# Nanobody variants against a bacterial acyltransferase

Target acyltransferase sequence: MKLMIDKKGAEIIIGDNTRIHGTCIHAQESIHIGNNCLIAANCQIVDSSGHELSFNNVKNRIKTIGKTRPIVIHDNVWIGANTFVLPGVTIGEGSVIGAGSIVVSDIPPYSIARGNPAVVIKTYPAND

Starting nanobody sequence: EVQLVESGGGVVQPGGSLRLSCAASGSSIEHFMLYWYRQAAGIERELIATITPLSVVFLVDSVKGRFTISRDNSENTMYLQMNSLRAEDTGLYYCAAEDMESIEEEEYWGQGTLVTVSS

Co-folded model of the target and the binder:
Amino acid sequence: MKLMIDKKGAEIIIGDNTRIHGTCIHAQESIHIGNNCLIAANCQIVDSSGHELSFNNVKNRIKTIGKTRPIVIHDNVWIGANTFVLPGVTIGEGSVIGAGSIVVSDIPPYSIARGNPAVVIKTYPAND
Amino acid sequence: EVQLVESGGGVVQPGGSLRLSCAASGSSIEHFMLYWYRQAAGIERELIATITPLSVVFLVDSVKGRFTISRDNSENTMYLQMNSLRAEDTGLYYCAAEDMESIEEEEYWGQGTLVTVSS
Repeated sequence: MKLMIDKKGAEIIIGDNTRIHGTCIHAQESIHIGNNCLIAANCQIVDSSGHELSFNNVKNRIKTIGKTRPIVIHDNVWIGANTFVLPGVTIGEGSVIGAGSIVVSDIPPYSIARGNPAVVIKTYPAND
Repeated sequence: EVQLVESGGGVVQPGGSLRLSCAASGSSIEHFMLYWYRQAAGIERELIATITPLSVVFLVDSVKGRFTISRDNSENTMYLQMNSLRAEDTGLYYCAAEDMESIEEEEYWGQGTLVTVSS
């Protein structure tokens, strides 16, 4: 597991009983991961592109920080290996993300999603 | 090849209990979504219970409080504990699975085990 905080005031919060296996989490603003999650190996969870494109001055690119959009992964989420979670994504409680997915938009609670881009295949009702 | 084999069905009186098992072979169930379906005569197969790789569970209202779904990854087996059985619980019970580590979308199904609730 690699945790990177590149900006003053940025945070990574990981809840209780959450297991993360050989995955990169890189925060420029905020990445919150809830309780009792499992994030399998070789995932990337990043809340920014890292740098602006800087086409008017490419040499300055390395010194810029791209737009950040916070990530929230709620409780009881399972994320399969080799999955990329893009900036601004919220993954709802109890959801299961298939291995090799690219999560580009929010995933509702209690849902199964997979693919590139990840799409919701099935939703099972909340157990209230 | 992943194979699922149900067992534990039988004839039981109303109010009785049965425990169904779904034993998997060919792969570990650790990363599987696991399901129980049932099919009464003349009715479409219905999903009644779900358990995720993290043991998040769902049970339909008609079985809540009476049935319990569980998994034991070390035995490569899923269970359905069925209590307070009613005549309307009679049917063929199937286990099914989806491997959430596979990039291919495949569902695996068992052959079914018959549950008969009658006096």

The target site combines strands bearing Trp78, Ile112, Arg114 and Lys122 with loops bearing Asn76, Val96 and the stretch from Tyr124 to Asn127. Numbering is sequential along each chain, with no antibody scheme.

All structures here are predicted, and every verdict on binding is computed from them rather than measured. Each variant makes replacements in the reference, meaning the best nanobody so far.

## Histidine in place of Phe58

Q: Phe58 in the binder's CDR2 rests against target Pro125. Does histidine here weaken predicted binding?

A: No, it strengthens it, and this variant becomes the reference. His58 meets target Tyr124, Pro125 and Ala126 and hydrogen-bonds to the Pro125 backbone. Binder Thr50 gains contact with target Tyr124, while binder Val57 loses its backbone hydrogen bond to target Asn127. A smaller, less hydrophobic residue may sit more easily beside this loop.

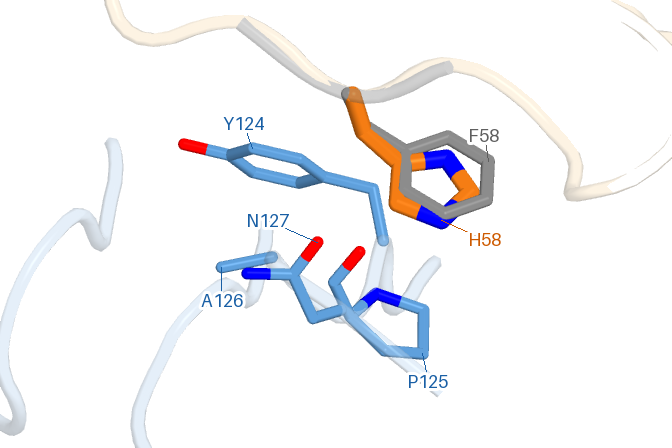
Histidine (orange) in place of Phe58 (gray), with target Tyr124 through Asn127 in blue. These views use one predicted model apiece and draw its polar contacts as dashes; the discussion ignores those that don't recur across predictions.

## Alanine in place of Glu101

Q: Glu101 in CDR3 lies against target Trp78. If the reference acquires alanine here, which way would binding move?

A: Upward, by prediction, and the replacement is kept. Ala101 only grazes target Trp78 and Ala99, and binder Leu59 gains a backbone hydrogen bond to target Asn127. The benefit may come from no longer burying a charge beside an aromatic ring.

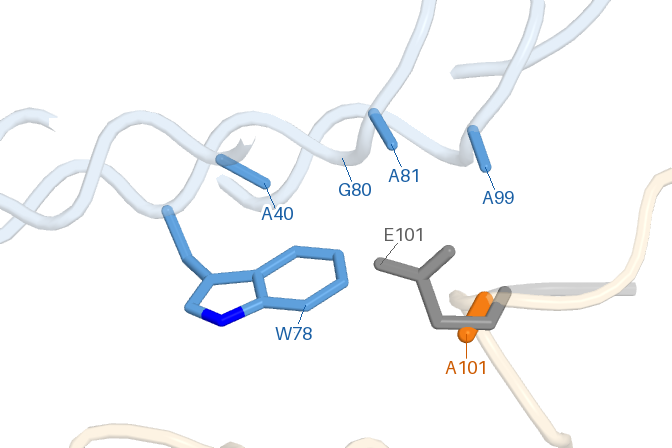
Alanine in place of Glu101, near target Trp78 and Ala99.

## Serine in place of Leu54

Q: Leu54 in CDR2 nestles among target Cys37, Asn76, Val77 and Trp78. Is it true, as my colleague thinks, that the serine variant binds more poorly?

A: Yes, predicted binding is far poorer, and the reference stays. No reliable pose emerges, but small, polar serine probably cannot cover this largely hydrophobic patch.

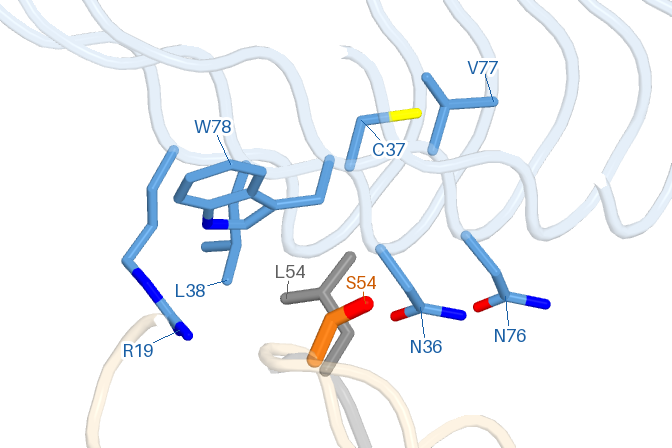
Serine in place of Leu54, near target Cys37, Asn76, Val77 and Trp78.

## Valine in place of Tyr35, aspartate in place of Glu105

Q: Binder Tyr35 leans on target Lys122 and hydrogen-bonds to it, while binder Glu105 contacts target Arg114. With valine and aspartate respectively, is the variant expected to keep, gain or lose binding?

A: It is likely to lose a great deal, and it is set aside without a dependable pose. Either shorter side chain might fail to reach its partner, but this variant cannot separate their effects.

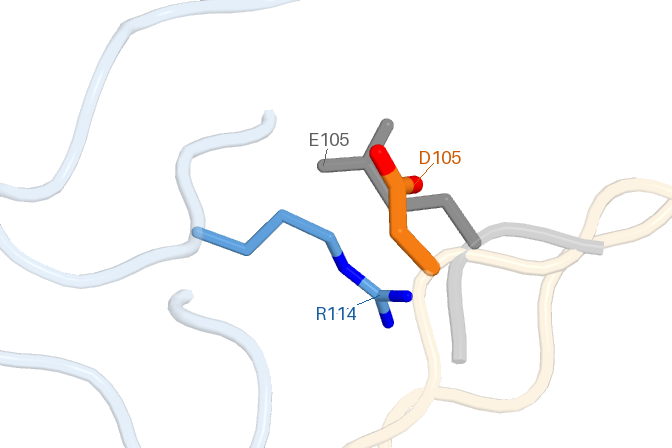
Aspartate in place of Glu105, beside target Arg114.

## Asparagine in place of Asp99

Q: Asp99 in CDR3 makes a backbone hydrogen bond to target Arg114. Does asparagine here weaken binding?

A: No, predicted binding looks unaffected, and the reference stays. That bond persists, although binder Leu59 loses its bond to target Asn127. A backbone contact presumably has little need of the side chain's charge.

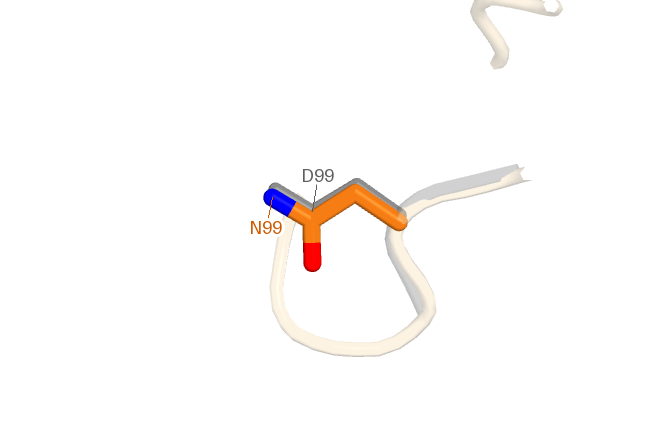
Asparagine in place of Asp99, with no target residue near enough to draw.

## Arginine in place of Glu98

Q: Glu98 in CDR3 lightly brushes target Ile112, Ile121 and Lys122. If it becomes arginine, which way would binding move?

A: Sharply downward, most likely, so glutamate stays. The pose is uncertain. Glu98 forms a salt bridge with target Lys122 in the starting model, which suggests that a bulky cation suits this spot poorly.

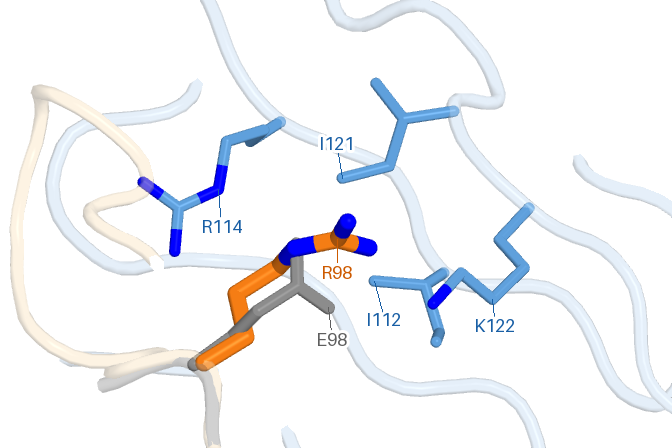
Arginine in place of Glu98, laid onto the reference pose near target Ile112, Arg114, Ile121 and Lys122.

## Alanine in place of Val57

Q: Val57 in CDR2 just reaches target Ala126 and Asn127. My colleague expects the alanine variant to bind more poorly. Do you agree?

A: No, predicted binding is comparable, and the reference is unchanged. Ala57 has no consistent target contact, and binder Leu59 loses its bond to target Asn127. The valine side chain apparently contributes little.

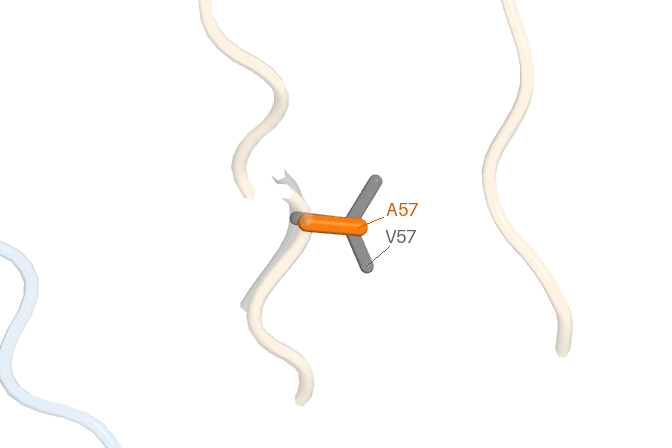
Alanine in place of Val57, with no target residue close enough to show.

## Lysine in place of Tyr35

Q: Tyr35 in CDR1 holds target Lys122 through packing and a hydrogen bond. Should the lysine variant keep, gain or lose binding?

A: A large loss is predicted, so tyrosine stays. No trustworthy pose results. As may be true with valine, losing the ring and hydroxyl probably hurts, and lysine also brings like charges together.

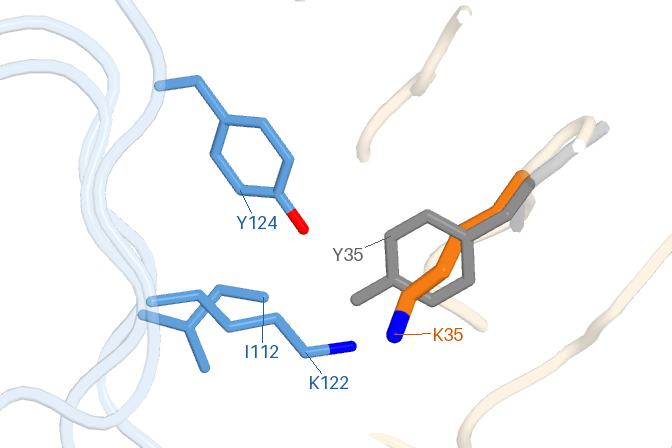
Lysine in place of Tyr35, near target Ile112, Lys122 and Tyr124.

## Lysine in place of Glu98

Q: Binder Glu98 skims target Ile112, Ile121 and Lys122. Does lysine here weaken predicted binding?

A: Yes, greatly, and the variant is dropped. Its placement is unresolved, but like arginine it trades an acid for a base that target Lys122 may repel.

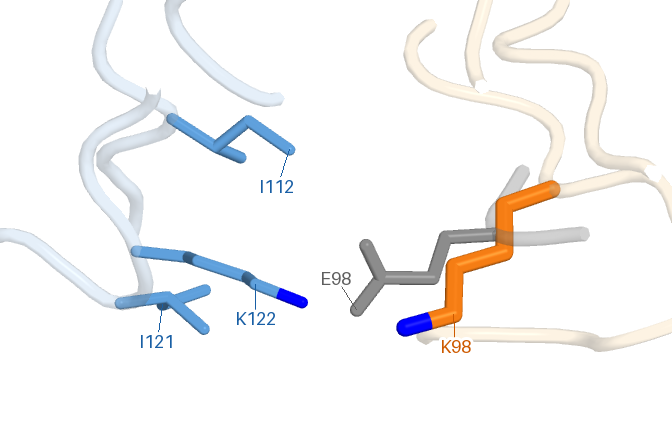
Lysine in place of Glu98, near target Ile112, Ile121 and Lys122.

## Leucine in place of Pro53, alanine in place of Leu59

Q: Binder Pro53 sits against target Trp78 and Val96, and binder Leu59 makes a backbone hydrogen bond to target Asn127. With leucine and alanine respectively, where would binding move?

A: Far downward, by prediction, and neither is kept. There is no reliable pose. Proline's compact, rigid ring may shape CDR2, though neither replacement is tested alone.

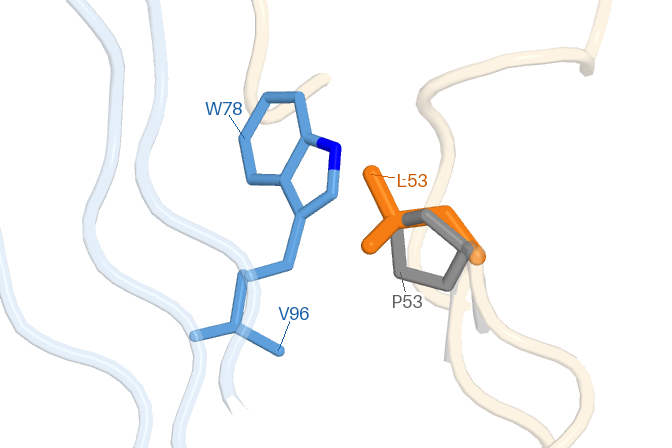
Leucine in place of Pro53, beside target Trp78 and Val96.

## Tryptophan in place of Glu98

Q: Binder Glu98 makes only glancing contact with target Ile112, Ile121 and Lys122. Does the tryptophan variant bind more poorly, as my colleague suspects?

A: Yes, far more poorly in the prediction, with no settled pose, so glutamate remains. Tryptophan is neutral, so repulsion cannot explain all three replacements here. Loss of the acid, added size, or both could.

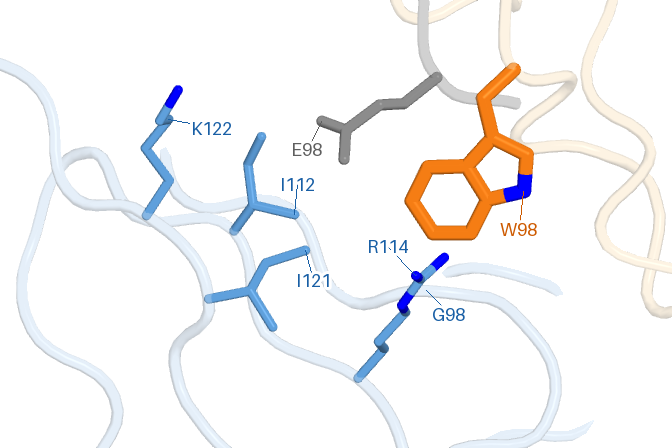
Tryptophan in place of Glu98, near target Ile112, Arg114, Ile121 and Lys122.

## Tyrosine in place of Val56

Q: Val56 in CDR2 fits against target Asn76, Tyr110 and Tyr124. Is the tyrosine variant expected to keep, gain or lose binding?

A: It is expected to lose heavily, and valine stays. The binder cannot be placed with confidence, perhaps because the large ring crowds a space suited to valine.

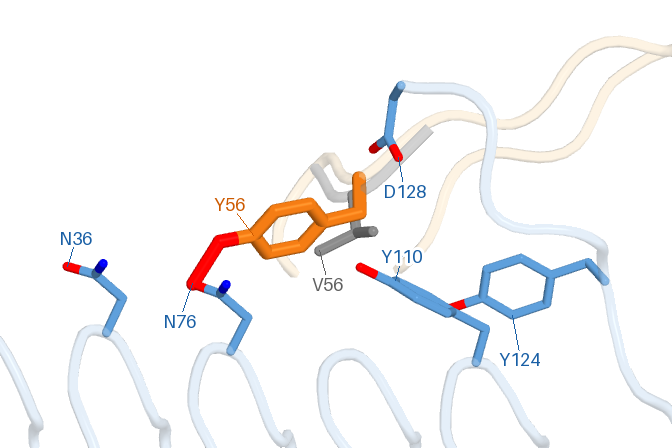
Tyrosine in place of Val56, near target Asn76, Tyr110 and Tyr124.

## Tyrosine in place of Met100

Q: Met100 in CDR3 lies among target Trp78, Val96, Ile112 and Arg114, and its backbone hydrogen-bonds to that of target Ala99. Does tyrosine here weaken predicted binding?

A: Yes, severely, so the reference stands. No dependable pose appears. Flexible methionine probably follows contours that a rigid ring cannot.

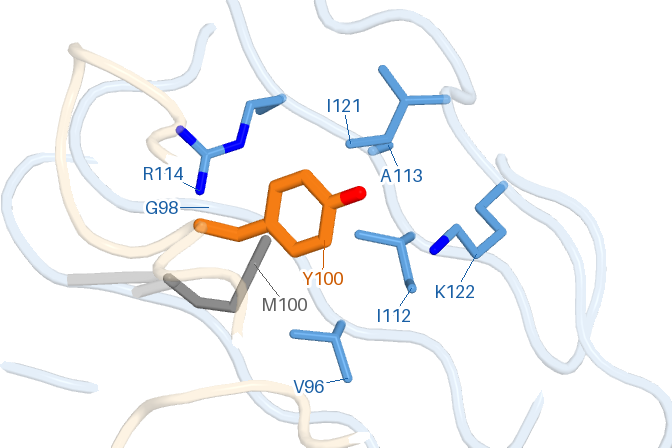
Tyrosine in place of Met100, laid onto the reference pose near target Val96, Gly98, Ile112 and Arg114.

## Glycine in place of His31, asparagine in place of His58

Q: Binder His31 rests on target Trp78. Binder His58 contacts target Tyr124 through Ala126, hydrogen-bonding to the Pro125 backbone. With glycine and asparagine respectively, which way would binding move?

A: Upward, by prediction, and both carry forward. Gly31 only grazes target Trp78, Asn58 retains just the packing against target Pro125, and binder Met100 gains contact with target Gly98. These mostly reduced contacts do not explain the gain, and neither replacement can be credited alone.

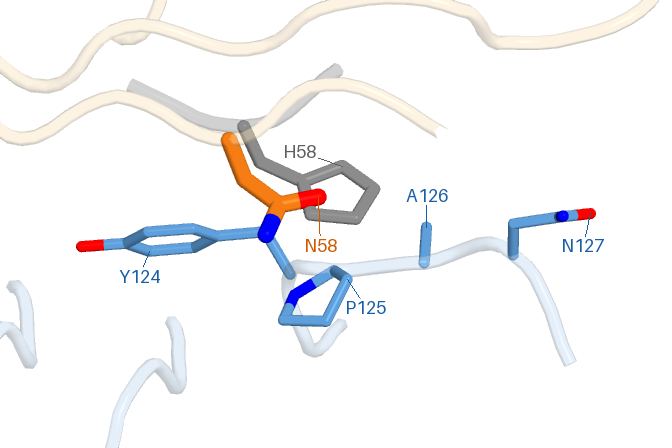
Asparagine in place of His58, beside target Tyr124 through Asn127.

## Glycine in place of Asn58

Q: Binder Asn58 lies against target Pro125. My colleague thinks the glycine variant binds more poorly. Is that so?

A: No, it is predicted to bind more strongly and becomes the reference. Gly58 faintly contacts target Tyr124, Pro125 and Asn127, and binder Val56 loses contact with target Tyr110. The contacts offer no explanation, though less bulk or a freer backbone may help.

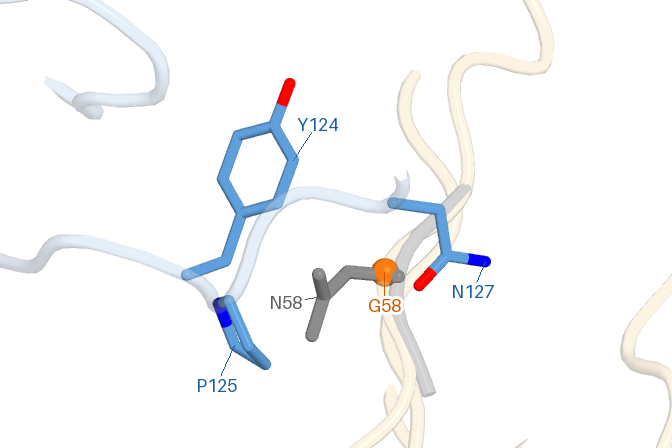
Glycine in place of Asn58, near target Tyr124, Pro125 and Asn127.

## The resulting design and what the target wants

The best design overall has glycine in place of His31 and Phe58, and alanine in place of Glu101. Its predicted binding is far better than the starting nanobody's, and its interface is modelled with confidence.

Its sequence: EVQLVESGGGVVQPGGSLRLSCAASGSSIEGFMLYWYRQAAGIERELIATITPLSVVGLVDSVKGRFTISRDNSENTMYLQMNSLRAEDTGLYYCAAEDMASIEEEEYWGQGTLVTVSS

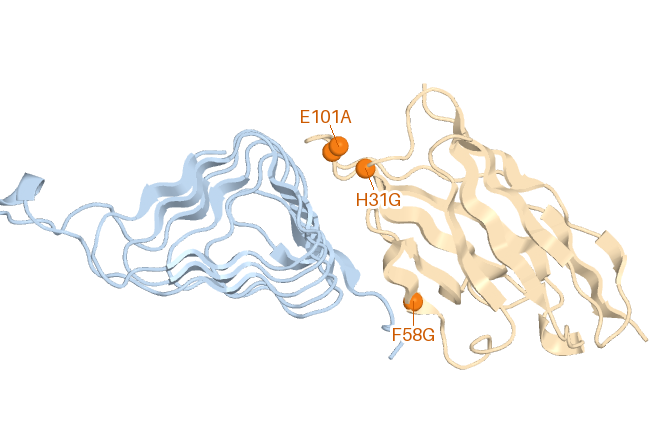
The whole final complex, with the target pale blue, the binder pale orange and the changed residues as orange spheres.

The predictions favor a closely fitted hydrophobic center. Binder Leu54 and flexible Met100 both meet target Trp78, while binder Met33, Thr52 and Pro53 help cover target Val96. Compact binder Val56 lies against target Asn76 and Tyr124.

Beside target Lys122, they favor tyrosine at binder position 35 and glutamate at 98. In the final model, binder Glu98 and Glu107 both form salt bridges with that lysine. Target Arg114 takes backbone hydrogen bonds from binder Asp99 and Ser102, and asparagine serves about equally at 99.

Small residues are favored at binder positions 58 and 101 and tolerated at 57, while glycine at 31 is supported only as part of a pair. The predictions argue against a small polar residue at 54, large rings at 56 or 100, lysine at 35, and basic or bulky residues at 98.